User: What surface of this bacterial acyltransferase does the minibinder cover?

Model: Mainly the strands and loops at the start of the target chain, plus a loop near its far end. The structures and outcomes here all come from computation, and remain unverified by experiment.

User: Here is the target: MEFINPSNISIGDNVVINKKVLLDGRGGKLVIGNNVDIAQEVNIWTLEHDVNDNMHKEKPGDVIIEDFVWIASRVTILPGVKIGKGAVVACGAVVTKDVPSLSIVGGIPARIIGYRKNNLSYKLDYSPWFQ

And the 87-residue starting binder: MEKKIKKKPIKSKDAKFILYPDDEEDGKDGTYSLFNLKTGEIVIPNVKSLEELLKKAKEYLKKNPKDKSKLIVLAYKGSNIIVSNLQ

In silico complex, binder last:
């Protein structure tokens, strides 16, 4: 797991993060809620570069990952995106826009492909507290 | 194709590059570390039990009381890192 500028990053409880995940706080706040599952090789960016600027200037944006979100392997999250509570991002997706709560999105760019049937009453029980 | 996808972060003068200092990729399996999001440092590395980690974290917070909201526990379990706050 790699942090870039972690002072802008906040992470809730019961967050499971797999190998080679990048969490970028350079361009804005990265806020990760509770019971979030992040699979391997996920990149979450708060900074990108403006393709319309001849000097490729920095283009920042906050990222919000709400509670019970599941992000599958090799997903890329771009700056300025909010992923709503309980949403699922399918493997290999590139998320360029907000994802509605309980939706399942996939593809490049990511689009809604379904909806999650879950009451979000679970706890990701990998907590190091009292175990 | 309107958004440019960055494969690797671009350094700025305000950016910090944080490598995980316990191991090159992961911490030691079955251990616990305390990470300070404010400083970008592992302040307590690779403790064998959560009870021992929490005891050391209390000692750390006596000397660094302003850091409480910036500390996260990293629990290494196979290929997963399980993150929790001290609250």
């Amino acid at each position: 797991m790699e942090f870039i500028n972690p002072s802008n990053i906040s992470i809730g409880d019961n967050v499971v993060i797999n190998k080679k995940v990048l969490l970028d706080g350079r361009g804005g706040k990265l806020v990760i809620g509770n019971n979030v599952d992040i699979a391997q090789e996920v990149n979450i960016w708060t900074l990108e570069h403006d393709v319309n600027d001849n000097m490729h200037k920095e283009k920042p944006g906050d990222v919000i990952i709400e509670d019970f979100v599941w992000i599958a392997s090799r997903v890329t999250i771009l700056p300025g995106v909010k992923i709503g509570k309980g949403a699922v991002v399918a493997c290999g997706a590139v998320v360029t826009k907000d994802v509605p709560s309980l939706s399942i999105v996939g593809g490049i760019p990511a689009r809604i492909i379904g909806y999650r049937k879950n009451n979000l009453s679970y706890k990701l029980d990998y907590s190091p507290w009292f175990q | 194709m309107e958004k440019k996808i960055k494969k690797k972060p671009i350094k700025s003068k305000d950016a910090k590059f944080i490598l995980y200092p316990d191991d090159e990729e992961d911490g030691k399996d079955g251990t616990y570390s305390l990470f300070n999001l404010k400083t970008g440092e592992i302040v307590i590395p690779n403790v064998k039990s959560l009870e021992e980690l929490l005891k050391k974290a209390k000692e750390y917070l006596k000397k660094n009381p302003k850091d409480k909201s910036k500390l996260i526990v990293l629990a290494y379990k196979g290929s997963n890192i399980i993150v929790s706050n001290l609250q």

How do they meet?

Model: The binder's last strand pairs with target N14 to I17. Binder F35 and L37 cover target F3 and P6, while binder L50, L54, V73 and S84 surround target W129. Each mutant is built on the parent, the best design so far, and all changes are in the binder.

User: Is P9→A + L37→F + A75→M + L86→F likely to gain or lose affinity?

Model: Likely to lose a great deal. No reliable complex is predicted. Only L37 had steady contacts, with target F3, P6 and S7, so a bulkier ring there is a suspect, though the changes cannot be separated.

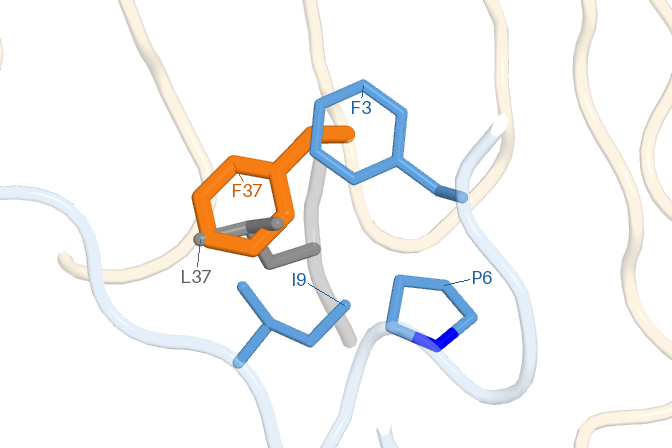
L37→F beside target F3, P6 and I9, with the old side chain gray, the new one orange and target residues blue. Throughout, dashed lines are the polar contacts of just the one model drawn; only those that persist from model to model count as bonds in the text.

User: Tighter or looser binding after I81→Y?

Model: Neither, in the prediction. Tyrosine keeps this strand position's contact with target M1 and backbone hydrogen bond to target I17. Its ring seems an adequate substitute for isoleucine's nonpolar surface.

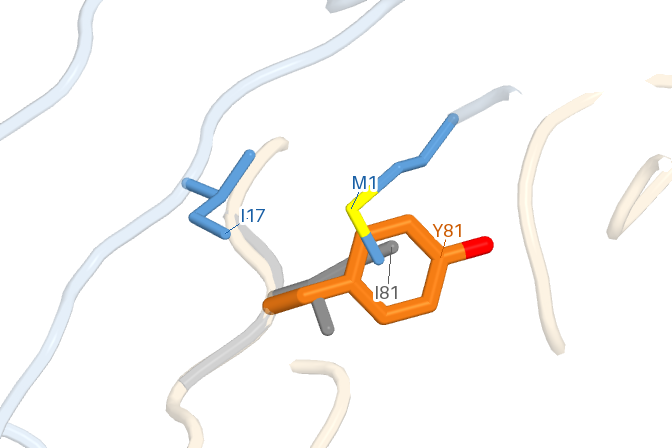
I81→Y with target M1 and I17.

User: What verdict would you give V73→W?

Model: Unfavourable; predicted binding goes down. This strand position loses target W129, the binder moves, and its N85 loses hydrogen bonds to target G12 and D13. Tryptophan is probably too large for valine's space.

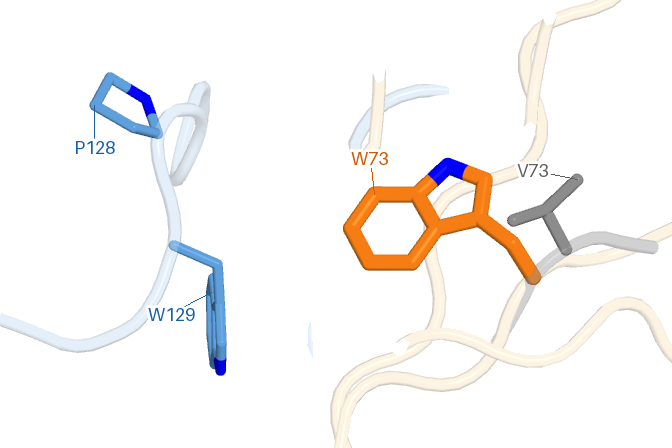
V73→W near target P128 and W129.

User: Would S84→N bind better or worse than the parent?

Model: Better, as modelled, so it becomes the parent. The binder resettles, and asparagine keeps contact with target W129 while adding a hydrogen bond to the backbone of target N14. Its amide plausibly reaches where serine's short hydroxyl cannot.

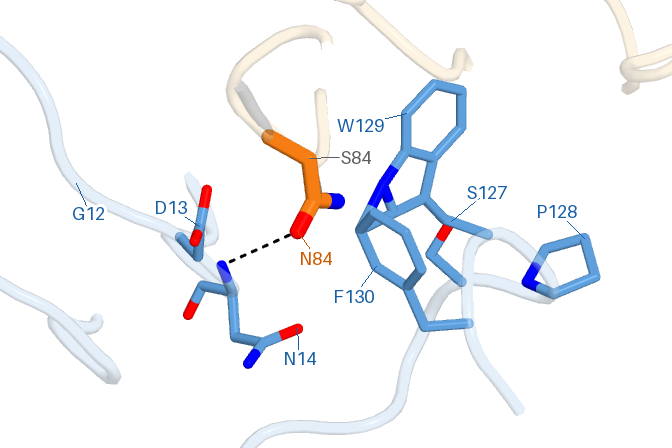
S84→N among target D13, N14 and W129.

User: How is F17→M + I72→T + L74→H + N80→A likely to fare?

Model: It is likely to lose affinity. In a shifted complex, binder A80 touches target N18 and W129 but gives up asparagine's hydrogen bond to N18 and contact with target V16. Binder M17 trades target I4 for P6, which binder F35 and L37 both leave. No single change can be blamed.

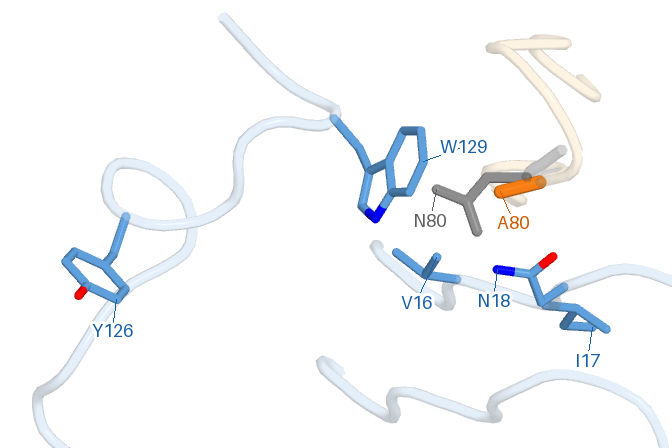
N80→A near target V16, N18 and W129.

User: Tighter or looser after L19→Q + D23→I + L54→H + N85→R?

Model: Tighter, by prediction, and all four carry forward. Binder I23, in a loop, puts a nonpolar side chain against target F3, and R85 forms a salt bridge with target D13. These may outweigh binder H54 and N84 losing target W129, though neither gain is isolated. Binder Q19 makes no lasting contact.

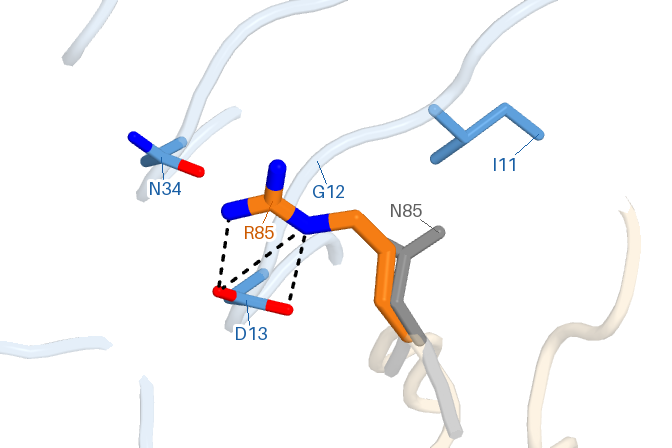
N85→R beside target I11, G12 and D13.

User: Your verdict on L50→I?

Model: Neutral; computed binding is flat, and the parent stays. Either side chain rests against target W129 from the binder's helix, as suits two hydrophobic residues of equal size.

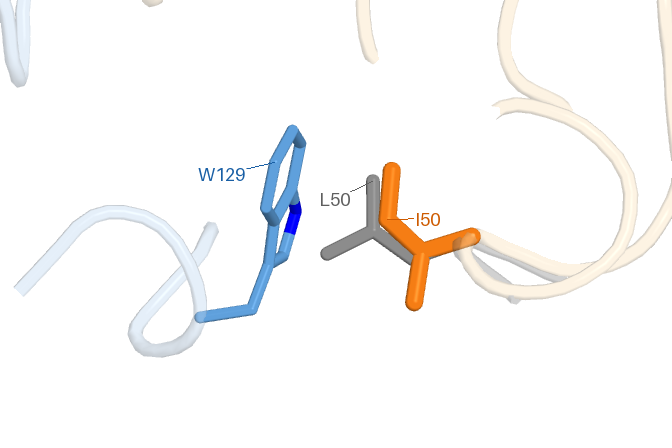
L50→I against target W129.

User: Is P21→R + N80→W + N84→H + R85→Y better or worse than the parent?

Model: Far worse, as predicted. Binder Y85 loses the salt bridge to target D13, and W80 the hydrogen bond to target N18. The binder also shifts, taking its I23 off target F3. New backbone bonds, from binder R21 to target F3 and H84 to target N14 and V15, apparently cannot compensate.

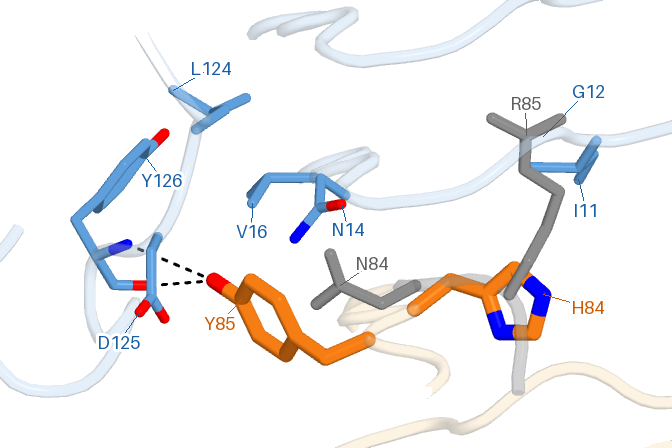
R85→Y and N84→H near target G12, N14 and V16, with the old binder laid onto the new pose.

User: Should K6→L + L50→Q + K77→L + V83→M gain or lose affinity?

Model: It is expected to lose. Binder Q50 swaps contact with target W129 for a hydrogen bond to the backbone of target S127. Binder M83 reaches target M1 and I17, but I81 loses M1. Giving up nonpolar cover may cost more than the additions return, though the cause is unresolved.

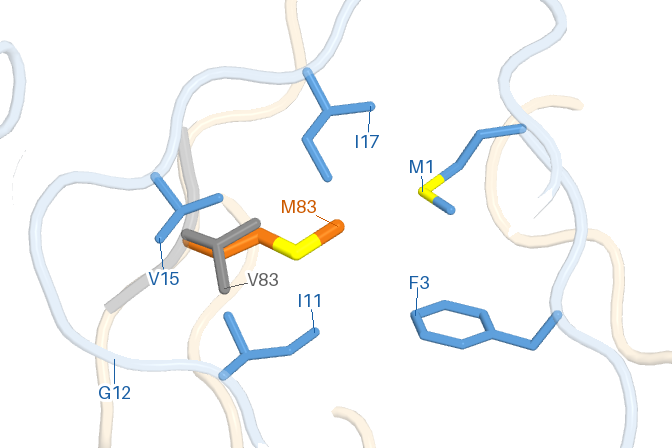
V83→M among target M1, I11 and I17.

User: Tighter or looser with L37→I?

Model: Much looser, in the prediction. This loop residue keeps target P6 and I9 and gains I11, but loses target F3 and its backbone bond to target S7. Isoleucine branches closer to the backbone, so shape seems to matter here beyond hydrophobicity.

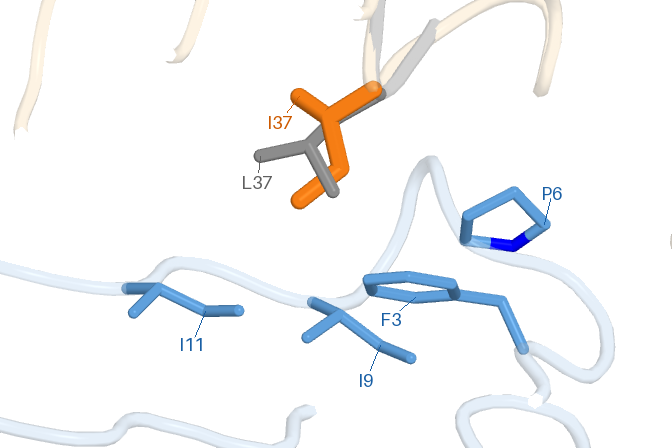
L37→I with target F3, P6, I9 and I11.

User: What is the verdict on V83→I?

Model: Neutral; predicted binding holds level. Isoleucine keeps target I11 and the backbone bonds to target N14 and V15, and also reaches target M1 and I17. The extra contact brings no clear benefit, so valine stays.

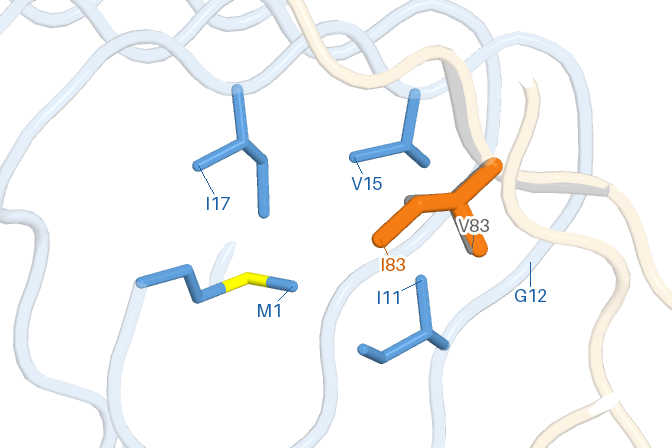
V83→I among target M1, I11, V15 and I17.

User: Would Y20→F + I23→V + Y32→R + F35→W beat the parent?

Model: No, it is modelled as far worse. Binder V23 and W35 both lose target F3, and as the binder moves, its L37 loses the bond to target S7. Binder F20 takes up target M1 and F3, but that seems a poor replacement for the original fit.

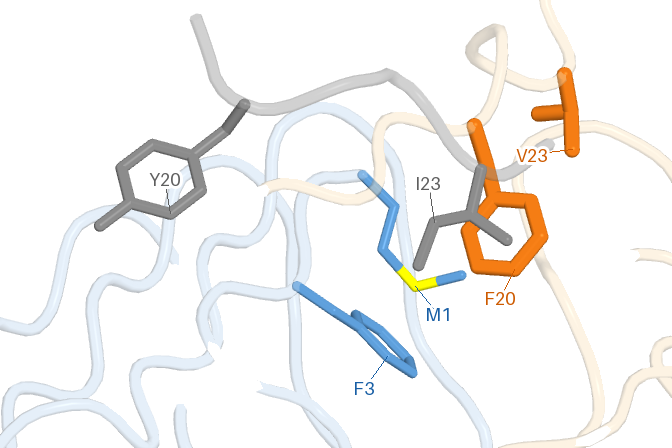
Y20→F and I23→V near target M1 and F3, with the old binder laid onto the new pose.

User: Is L37→W likely to gain or lose affinity?

Model: Likely to lose heavily. No dependable arrangement emerges for the complex. Leucine nestles among target F3, P6 and I9, where an indole probably cannot fit; the earlier mutant with phenylalanine here agrees with that reading.

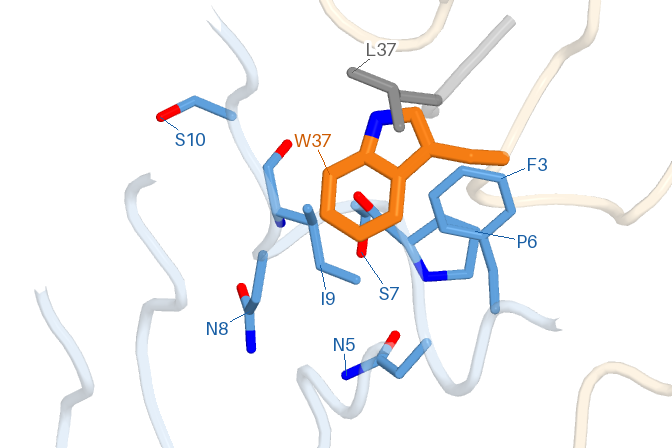
L37→W near target F3, P6, S7 and I9, with the mutant laid onto the parent's pose.

User: Tighter or looser after I10→M + P21→A + L74→Y + I81→T?

Model: Much looser, as computed. Binder A21 gains a backbone bond to target F3 and Y74 meets target M1, but T81 loses M1 and its backbone bond to target I17. Binder N80 and V83 also leave target V16 and I11, suggesting that the last strand's grip is disrupted.

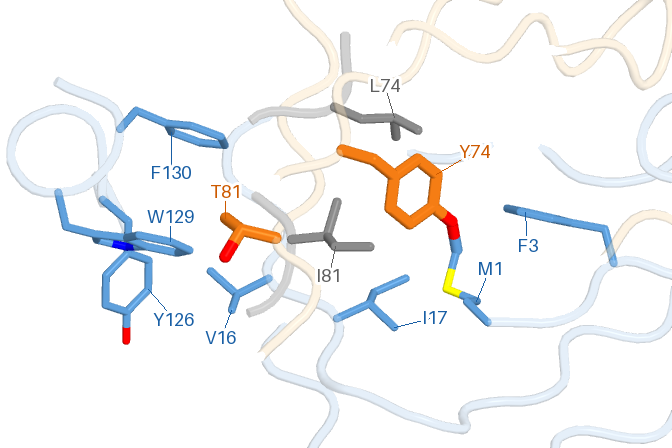
I81→T and L74→Y near target M1, V16 and I17.

User: How would you judge I81→Q?

Model: Very unfavourable; predicted binding drops sharply. Glutamine keeps the contacts with target M1 and I17, so those alone don't explain it. The binder repositions, its I23 leaving target F3 and its L50 leaving W129. Since tyrosine is tolerated, a polar amide may be unsuited to these nonpolar neighbours.

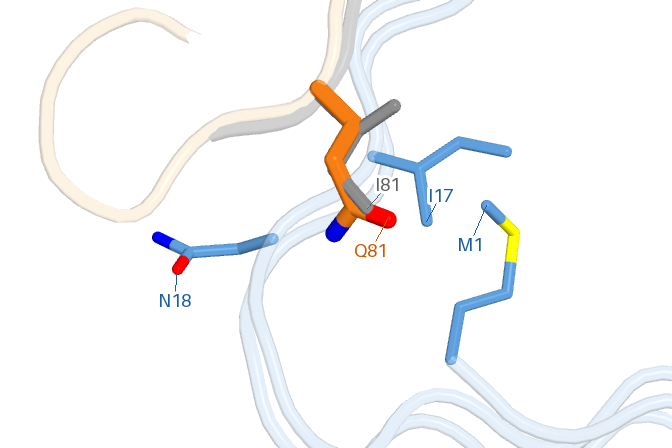
I81→Q with target M1, I17 and N18.

User: Is Y32→V better or worse than the parent?

Model: Neither; it is predicted to be about the same and is not kept. This strand tyrosine only grazes target P128 and W129, so valine probably sacrifices little by missing them. With a shift, binder F35 regains target P6.

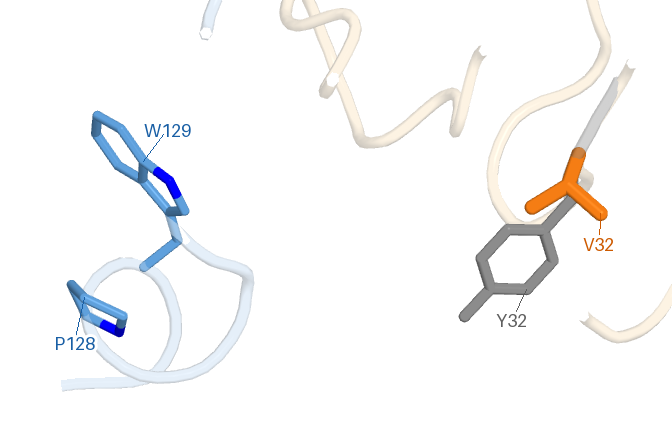
Y32→V near target P128 and W129.

User: Is P21→A alone likely to gain or lose affinity?

Model: Likely to gain, and it becomes the parent. Proline only brushes target E2, whereas alanine lies against target F3 and bonds to its backbone. Binder Q19 also gains hydrogen bonds to target N5. Alanine has the backbone NH that proline lacks, which probably lets the first strand pair with the target, despite binder D22 nearing the like-charged target E2.

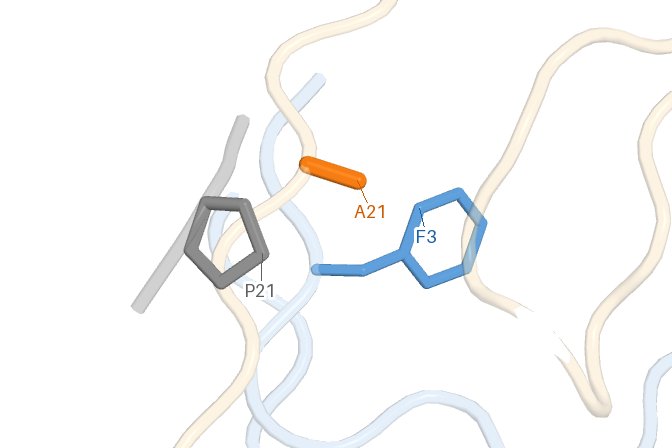
P21→A beside target F3, with the old binder laid onto the new pose.

User: Tighter or looser with E24→R + K77→L + I81→M + I82→A?

Model: Far looser, by prediction. Binder R24 loses hydrogen bonds to the backbone of target M1 and K20, L77 loses one to target Y126, and the small A82 no longer covers target V16 and Y126. Binder M81 keeps its contacts. The losses may add up, but their shares are unknown.

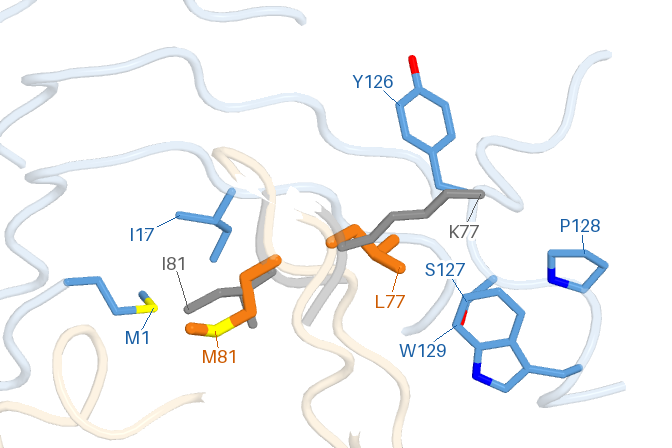
I81→M and K77→L near target M1, I17 and Y126.

User: And the verdict on K6→H + Q19→R + L37→I + N80→Q?

Model: Unfavourable; modelled binding falls. Binder I37 again loses target F3, though it keeps the bond to target S7. Binder R19 retains only backbone pairing with target N5, and Q80 still touches target V16. The earlier L37→I result makes that change the leading suspect.

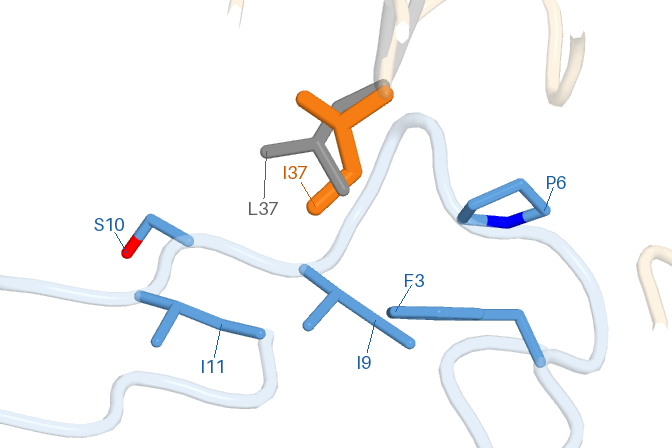
L37→I among target F3, P6, I9 and I11.

User: Which design is best overall?

Model: The one carrying L19→Q + P21→A + D23→I + L54→H + S84→N + N85→R. Its interface is confidently modelled, and it is predicted to bind far better than the start.

Its sequence is: MEKKIKKKPIKSKDAKFIQYADIEEDGKDGTYSLFNLKTGEIVIPNVKSLEELHKKAKEYLKKNPKDKSKLIVLAYKGSNIIVNRLQ

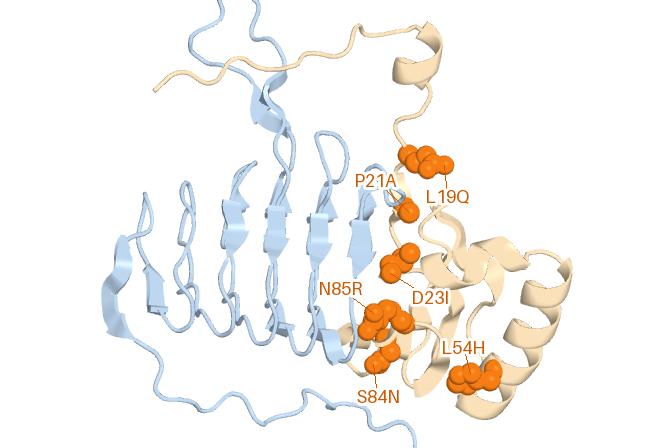
The whole final complex, target pale blue and binder pale orange, with side chains that differ from the start as orange spheres.

User: So what does this target want from a binder?

Model: The predictions favor backbone pairing along two stretches: binder 19 to 23 with target M1 to N5, and binder 79 to 85 with target D13 to K19. Alanine suits binder position 21 better than proline.

They also favor closely fitted nonpolar side chains. Binder I23, F35 and especially L37 cover target F3. Position 81 takes isoleucine or tyrosine beside target M1, 83 takes valine or isoleucine against target I11, and 50 takes leucine or isoleucine by target W129. Polar groups suit the end of the last strand: asparagine at 84 for target N14, and probably arginine at 85 for target D13.

They argue against isoleucine or tryptophan at binder position 37, tryptophan at 73, glutamine at 81, and changes that pull the last strand away from the target.